# Mutating an antibody Fv against a bacterial DNA-binding protein

The target is a DNA-binding protein from bacteria.

Target sequence: MQDNTDKLLNDKQVAKLISLSPQWVRSQRHKRKNGLNHTLTIKPVMIGKSPRYRQSDVYSWLADLPLG

Starting Fv, with each chain numbered sequentially: VH: QVQLQQSGPELEKPGASVKISCKASGYTSTVYTMNWVKQSHGKSLEWIGLIAPHLGVTSYNQKFRGKATLTVDKSSSTAYMDLLSLTSEDSAVYFCARDVGLTTSENYWGSGTPVTVSS VL: DIELTQSPAIMSASPGEKVTMTCSASSSVDDVHWYQQKSGTSPKRWIYDTSKLESGVPGRFSGSGSGNSYSLTISSVEAEDDATYYCQQTYSDPYTFGSGTKVEIK

Every structure and binding effect described here is predicted by computation, not measured.

## Round 1: heavy Asp99 to Thr, light Asp93 to Arg

Heavy Asp99, in CDR-H3, grazes target Ser60, while light Asp93, in CDR-L3, forms a salt bridge with target Arg54. What happens when they become Thr and Arg?

The variant ranks worse than the starting design, which remains the reference, the best design so far. No reliable pose emerges. Placing a positive charge opposite Arg54 plausibly turns attraction into repulsion, though the heavy mutation may also contribute.

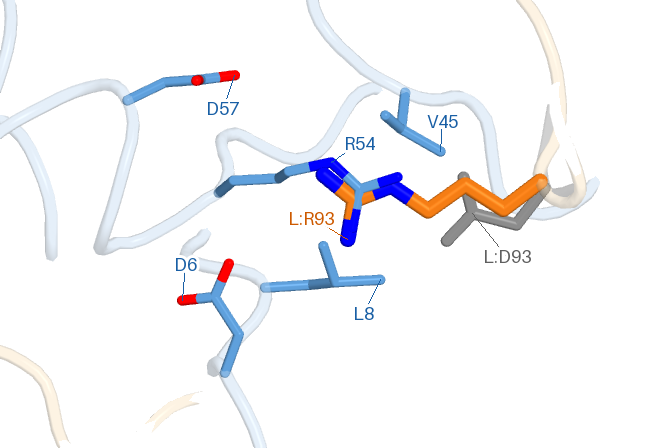
Light Asp93 to Arg, laid onto the earlier pose near target Val45 and Arg54, with the old side chain gray, the new one orange and target residues blue. Here and below, any dashes link polar atoms that lie close in one sampled model; the discussion ignores those that don't recur across predictions.

## Round 2: heavy Leu55 to Phe, heavy Asp99 to Tyr, light Tyr95 to Leu

Heavy Leu55, in CDR-H2, rests against a target helix at Gln55, Ser56 and Tyr59. Heavy Asp99 skims target Ser60, and light Tyr95 hydrogen-bonds to target Arg54. How do Phe, Tyr and Leu fare in their respective places?

The calculation disfavors them and cannot place the Fv with confidence. Leucine lacks the hydroxyl that tyrosine offers Arg54, and the new rings may crowd their surroundings.

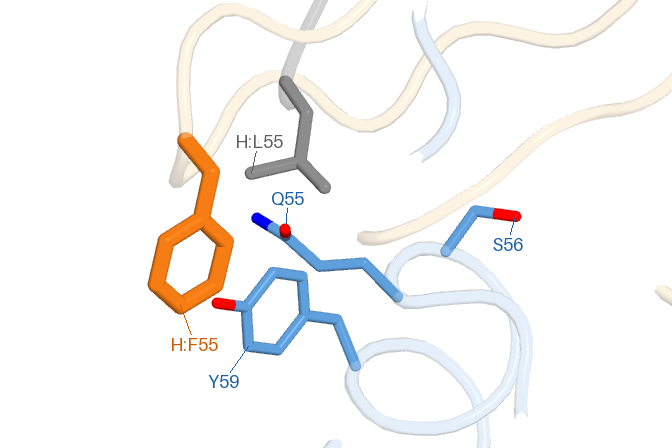
Heavy Leu55 to Phe, beside target Gln55, Ser56 and Tyr59.

## Round 3: heavy Thr33 to Leu, heavy Thr58 to Tyr

Heavy Thr33, in CDR-H1, lies against target Ser56. Heavy Thr58, in CDR-H2, pairs its backbone with that of target Asn4 and Asp6. What do the larger Leu and Tyr do here?

Predicted binding is reduced, and the pose is uncertain. Either substitution might be too bulky for a place where the proteins approach closely.

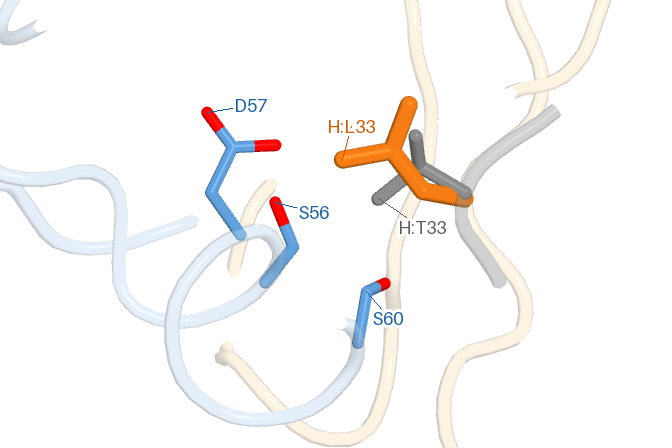
Heavy Thr33 to Leu, overlaid on the earlier pose near target Ser56, Asp57 and Ser60.

## Round 4: heavy Ser29 to Phe, heavy Val57 to Thr, heavy Leu102 to Ile

Heavy Ser29, in CDR-H1, has no lasting contact with the target. Heavy Val57 sits against target Asn4 and Asp6, and heavy Leu102, in CDR-H3, against target Ile42. What follows from Phe, Thr and Ile at these positions?

The design ranks far better and becomes the reference, carrying all three mutations forward. Heavy Thr57 touches target Asn4, Thr5 and Asp6 and adds a hydrogen bond to Asp6. Threonine is shaped like valine but has a hydroxyl, which probably suits this polar loop. Heavy Phe29 and Ile102 make no steady target contact, and heavy Ala52 eases off target Ser56. Phe29 or Ile102 could still help by shaping their loops, so the credit cannot be divided.

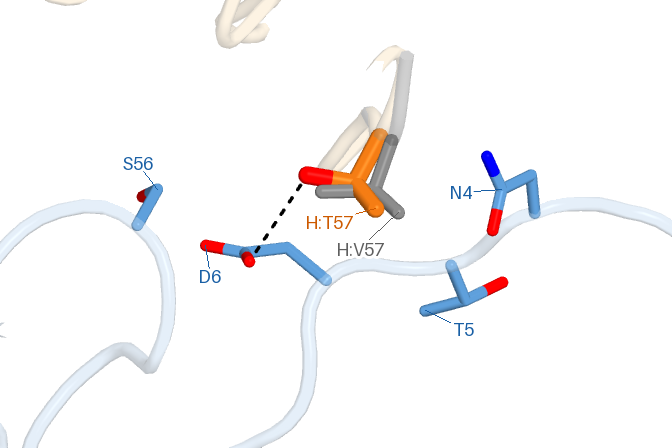
Heavy Val57 to Thr, with target Asn4, Thr5, Asp6 and Ser56.

## Round 5: heavy Ala52 to Gln, heavy Ser59 to Glu, light Ser92 to Trp

These small residues only brush the target: heavy Ala52 at Ser56, heavy Ser59 at Asp6 and Arg54, and light Ser92 at Val45 and Met46. How does the interface respond to Gln, Glu and Trp?

Predicted binding falls sharply, with no dependable pose. A light contact need not mean spare room, and the glutamate might also be repelled by target Asp6.

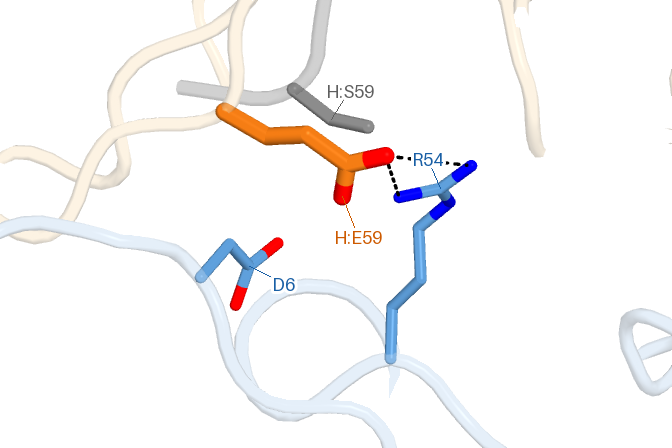
Heavy Ser59 to Glu, near target Asp6 and Arg54.

## Round 6: heavy Thr57 to Tyr, light His33 to Ala

Heavy Thr57 lies along target Asn4 to Asp6 and hydrogen-bonds to Asp6. Light His33, in CDR-L1, just reaches target Lys43. What comes of Tyr in the first place and Ala in the second?

This pair ranks far worse. Heavy Tyr57 still touches Asn4 and Asp6, but its hydrogen bond goes to target Gln55, and light Ala33 loses touch with the target. Despite gains elsewhere, heavy Leu55 comes off target Gln55 and Ser56, and heavy Gly56 loses its backbone bond to Asn4. The long ring seems to unsettle CDR-H2.

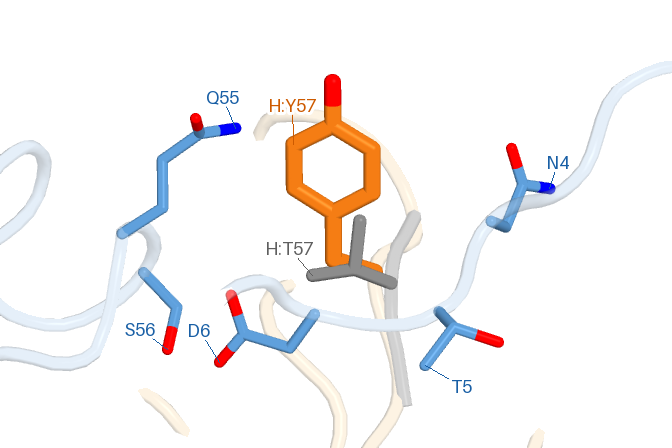
Heavy Thr57 to Tyr, among target Asn4, Thr5, Asp6, Gln55 and Ser56.

## Round 7: heavy Thr33 to His, heavy Thr58 to Leu

Heavy Thr33 now only skims target Ser56 and Asp57, and heavy Thr58 keeps its backbone pairing with target Asn4 and Asp6. How do His and Leu compare?

They are disfavored by the calculation. Heavy His33 presses against Ser56 and Asp57 and hydrogen-bonds to both, while heavy Leu58 preserves the pairing. However, heavy Tyr32 loses its hydrogen bond to target Asp64, heavy Leu50 leaves target Arg54, and heavy Leu55 leaves target Gln55. The new contacts apparently cost more than they bring.

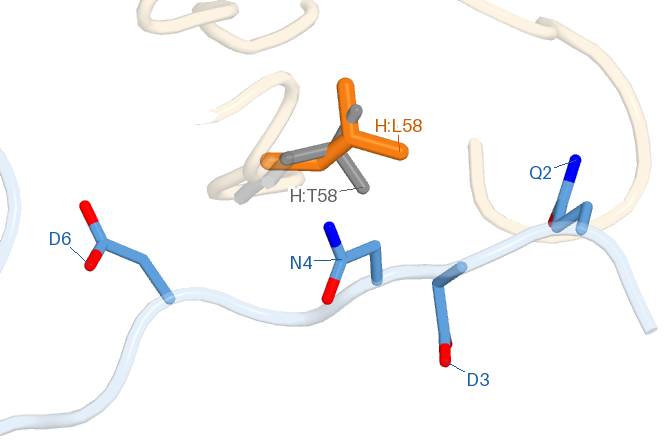
Heavy Thr58 to Leu, beside target Gln2, Asp3, Asn4 and Asp6.

## Round 8: heavy Tyr32 to His, heavy Ile102 to Gln, light Asp93 to Gln

Heavy Tyr32 hydrogen-bonds to target Asp64, and heavy Ile102 has no stable contact. Light Asp93 touches target Val45 and pairs with Arg54. What if the tyrosine becomes His and the other two Gln?

The ranking drops steeply, and no pose is trustworthy. Neutral glutamine cannot form the Arg54 salt bridge, and the shorter histidine may fall short of Asp64.

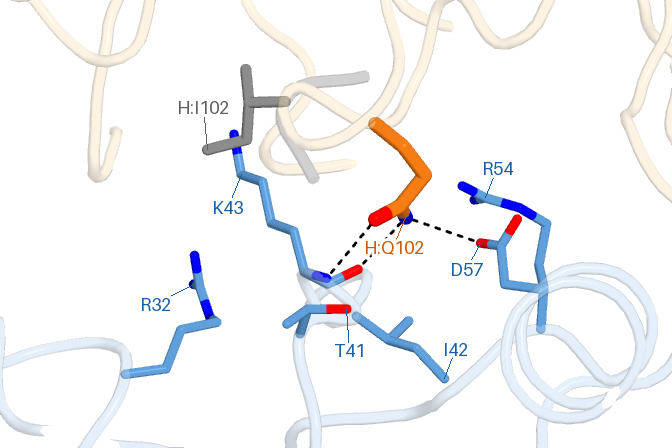
Heavy Ile102 to Gln, with target Arg32, Thr41, Ile42, Lys43, Arg54 and Asp57.

## Round 9: heavy Leu55 to Tyr, light Tyr95 to Trp

Heavy Leu55 covers target Gln55, Ser56 and Tyr59, and light Tyr95 hydrogen-bonds to target Arg54. What is the effect of enlarging them to Tyr and Trp?

Predicted binding is greatly reduced, and the Fv finds no convincing placement. Tryptophan removes the hydroxyl facing Arg54, and either ring may fit poorly.

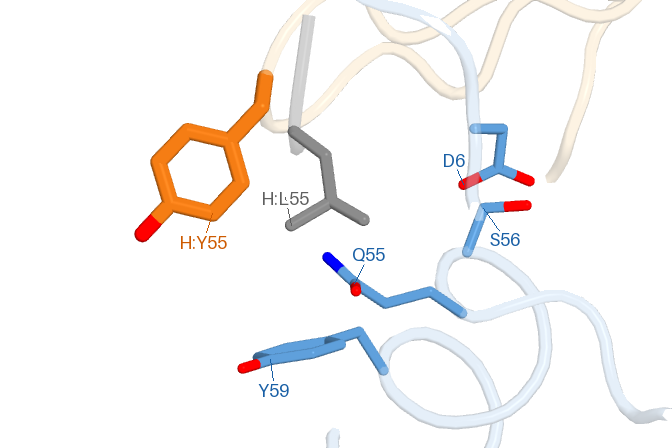
Heavy Leu55 to Tyr, superimposed on the earlier pose near target Gln55, Ser56 and Tyr59.

## Round 10: heavy Val31 to Asn, heavy Leu55 to Trp, light Asp93 to Glu

Heavy Val31 touches target Ala63 and makes a backbone hydrogen bond to Ser60. Heavy Leu55 lies on the same helix, and light Asp93 meets target Val45 and Arg54. Where do Asn, Trp and Glu leave the design?

It ranks far worse. Yet each new residue keeps its predecessor's contacts, including the salt bridge. Light Thr90 loses a hydrogen bond to target Lys43, while some packing is gained there and at target Asp64. The contacts do not explain so large a drop.

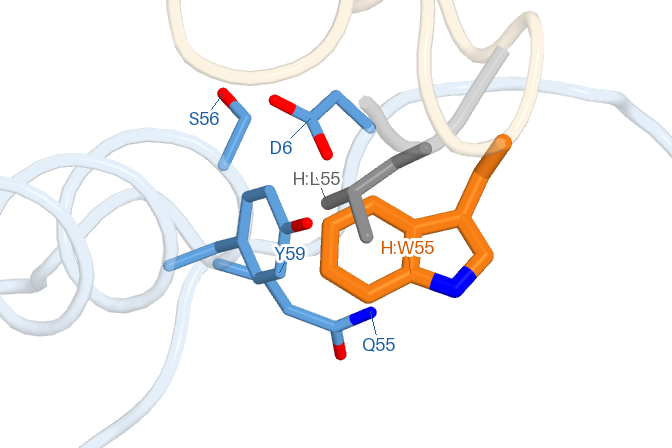
Heavy Leu55 to Trp, with target Asp6, Gln55, Ser56 and Tyr59.

## Round 11: heavy Ser59 to Val, light Tyr91 to Glu

Heavy Ser59 grazes target Asp6 and Arg54. Light Tyr91, in CDR-L3, lies against Met46 on a target strand, and their backbones hydrogen-bond. How are Val and Glu received?

The calculation strongly disfavors them and yields no reliable pose. Glutamate is probably a poor partner for a nonpolar methionine, as valine is for two charged neighbors.

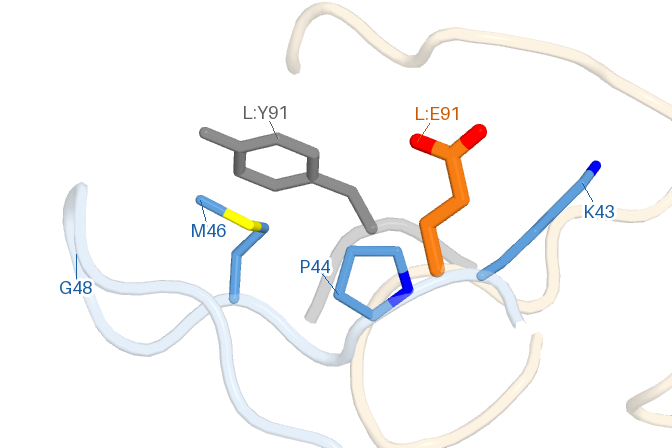
Light Tyr91 to Glu, near target Lys43, Pro44, Met46 and Gly48.

## Round 12: heavy Leu50 to Trp, light Tyr91 to Gly

Heavy Leu50, in CDR-H2, leans on target Arg54, and light Tyr91 holds target Met46. What results when the first grows to Trp and the second shrinks to Gly?

Predicted binding is much weaker, with the pose left in doubt. Glycine leaves nothing to cover Met46 and may loosen the backbone pairing, while tryptophan could crowd Arg54.

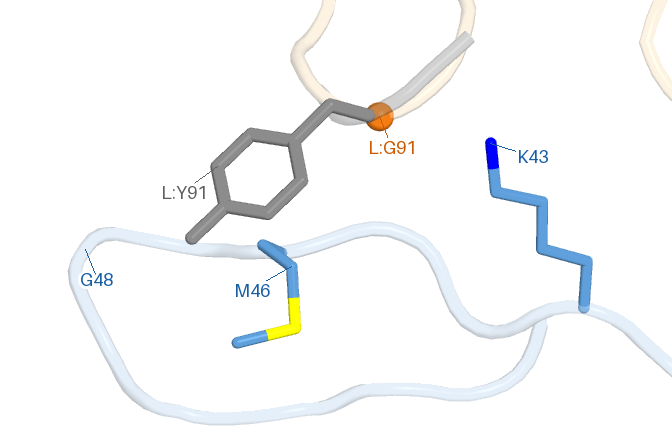
Light Tyr91 to Gly, laid onto the earlier pose beside target Lys43, Met46 and Gly48.

## Round 13: heavy Thr57 to Ser, heavy Thr58 to Asn

Heavy Thr57 contacts target Asn4 to Asp6 and hydrogen-bonds to Asp6, while heavy Thr58 pairs with the backbone of that loop. What do Ser and Asn change?

Predicted binding is improved, and both mutations enter the new reference. Heavy Ser57 gives up target Thr5 but keeps the Asp6 hydrogen bond, and heavy Asn58 retains the pairing. Farther away, heavy Ile102 gains a backbone hydrogen bond with target Lys43. Compact polar residues may let the Fv settle more comfortably, though neither mutation is tested alone.

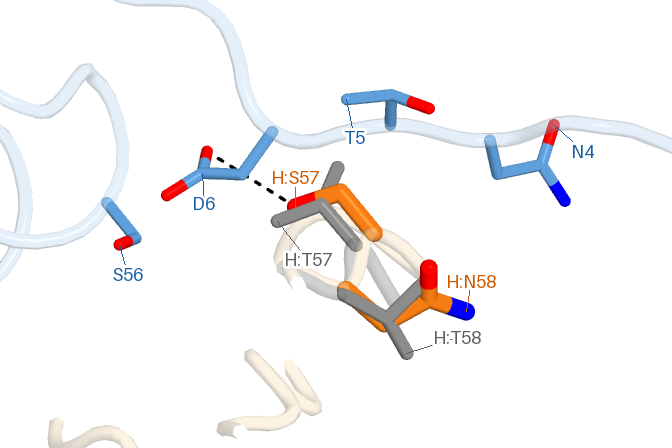
Heavy Thr57 to Ser and Thr58 to Asn, with target Asn4, Thr5, Asp6 and Ser56.

## Round 14: heavy Leu55 to Ile, light Asp30 to Ser, light Ser92 to Asp

Heavy Leu55 still sits on the target helix. Light Asp30, in CDR-L1, forms a salt bridge with target Lys43 and a backbone hydrogen bond to Lys33, and light Ser92 brushes target Met46. How do Ile, Ser and Asp perform?

The variant ranks far worse and has no credible pose. Losing the charge facing Lys43 is one likely cost, but the altered shape at heavy 55 or the new charge beside Met46 could also matter.

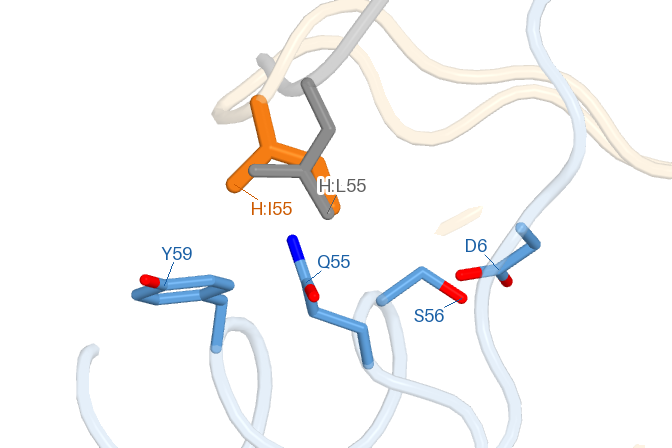
Heavy Leu55 to Ile, next to target Asp6, Gln55, Ser56 and Tyr59.

## Round 15: heavy His54 to Tyr, heavy Ile102 to Leu

Heavy His54, in CDR-H2, rests on target Tyr59. Heavy Ile102 lies against target Lys43 and bonds to its backbone. What happens with Tyr and Leu instead?

Predicted binding is reduced. Heavy Tyr54 keeps Tyr59, reaches target Ser56, and hydrogen-bonds to its backbone and to Ser60. Further bonds appear at target Asn4 and Arg32. Heavy Leu102, however, trades Lys43 for target Ile42 and Asp57, a loss that may outweigh the gains.

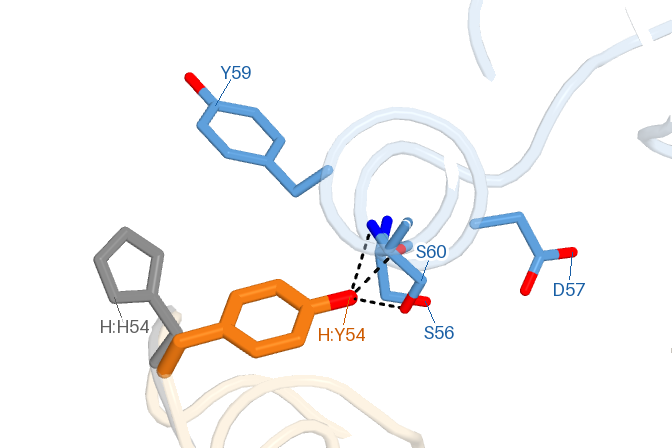
Heavy His54 to Tyr, with target Ser56, Asp57, Tyr59 and Ser60.

## Round 16: heavy Ser57 to Ala, light Asp49 to Ile

Heavy Ser57 hydrogen-bonds to target Asp6, and light Asp49, in CDR-L2, forms a salt bridge with target Arg32. How does the design fare with nonpolar Ala and Ile?

It is heavily disfavored by the calculation. Heavy Ala57 touches Asn4 and Asp6 without the hydrogen bond, and light Ile49 makes no lasting contact. The pose shifts: light Asp31 gains a salt bridge to target Lys43, but heavy Ile102 and light Thr90 lose their backbone bonds to it. The removed polar groups probably help hold the Fv in position.

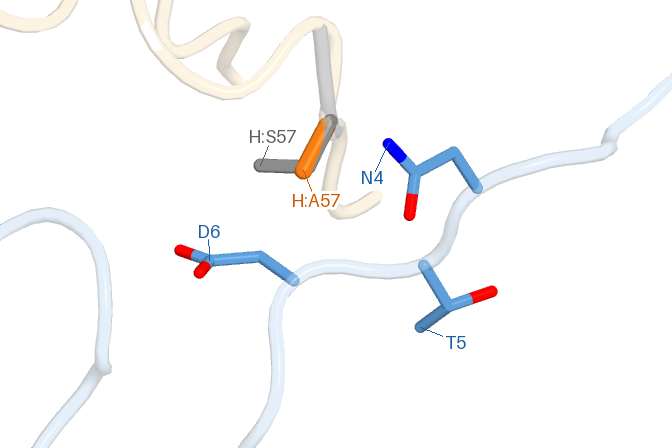
Heavy Ser57 to Ala, beside target Asn4, Thr5 and Asp6.

## Round 17: light Asp31 to Glu, light His33 to Gly

In CDR-L1, light Asp31 forms a salt bridge with target Lys33, and light His33 lies against target Lys43. What do Glu and Gly bring?

The pair ranks worse. Light Glu31 switches its salt bridge to Lys43, and light Gly33 has no steady contact. Light Asp93 picks up target Val45, but heavy Ile102 lets go of Lys43. Rearranging the partners of this lysine appears costly.

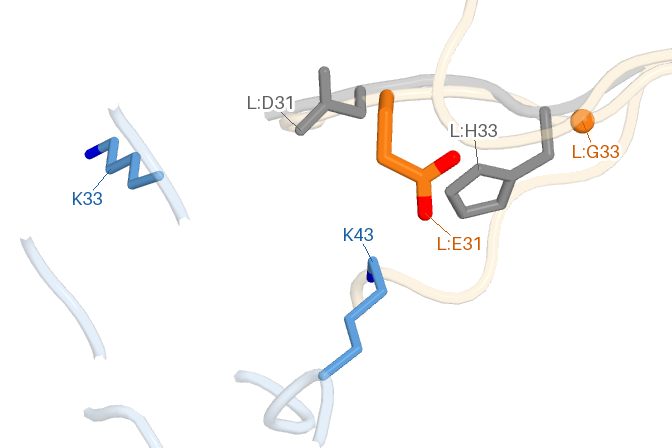
Light Asp31 to Glu and His33 to Gly, with target Lys33 and Lys43.

## What this target wants from a binder

The best design comes from round 13. It carries heavy Ser29 to Phe, Val57 to Ser, Thr58 to Asn and Leu102 to Ile, ranks far better than the start, and has a confidently predicted interface.

Its sequence: VH: QVQLQQSGPELEKPGASVKISCKASGYTFTVYTMNWVKQSHGKSLEWIGLIAPHLGSNSYNQKFRGKATLTVDKSSSTAYMDLLSLTSEDSAVYFCARDVGITTSENYWGSGTPVTVSS VL: DIELTQSPAIMSASPGEKVTMTCSASSSVDDVHWYQQKSGTSPKRWIYDTSKLESGVPGRFSGSGSGNSYSLTISSVEAEDDATYYCQQTYSDPYTFGSGTKVEIK

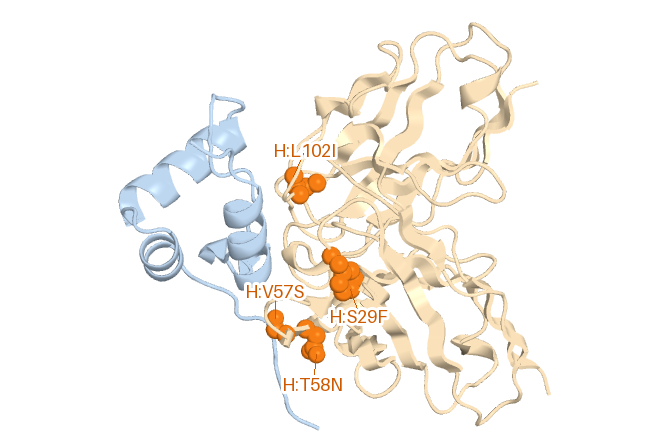
The whole final complex, with the target pale blue, the binder pale orange and side chains that differ from the start as orange spheres.

Because mutations always come in groups, preferences at single positions are inferences. Along target Asn4 to Asp6, the predictions favor a small hydroxyl-bearing residue at heavy 57 and a compact polar one at heavy 58, whose backbone pairs with the loop. On the target helix, they favor keeping heavy Leu55 and His54 against Tyr59, Val31 against Ala63 and Tyr32 bonded to Asp64.

The target's basic residues are best met by aspartates: light 30 for Lys43, 31 for Lys33, 49 for Arg32 and 93 for Arg54. Heavy Ile102, light His33 and light Thr90 also hold Lys43, while heavy Leu50 and light Tyr95 flank Arg54. Aromatic light Tyr91 covers target Met46.

The predictions disfavor designs that remove or reverse those charges, replace heavy Leu55, or put bulk at heavy 33, 50, 52, 57 or 58. Extra contacts alone are no guide, since several variants gain them while disturbing established ones, and rank worse.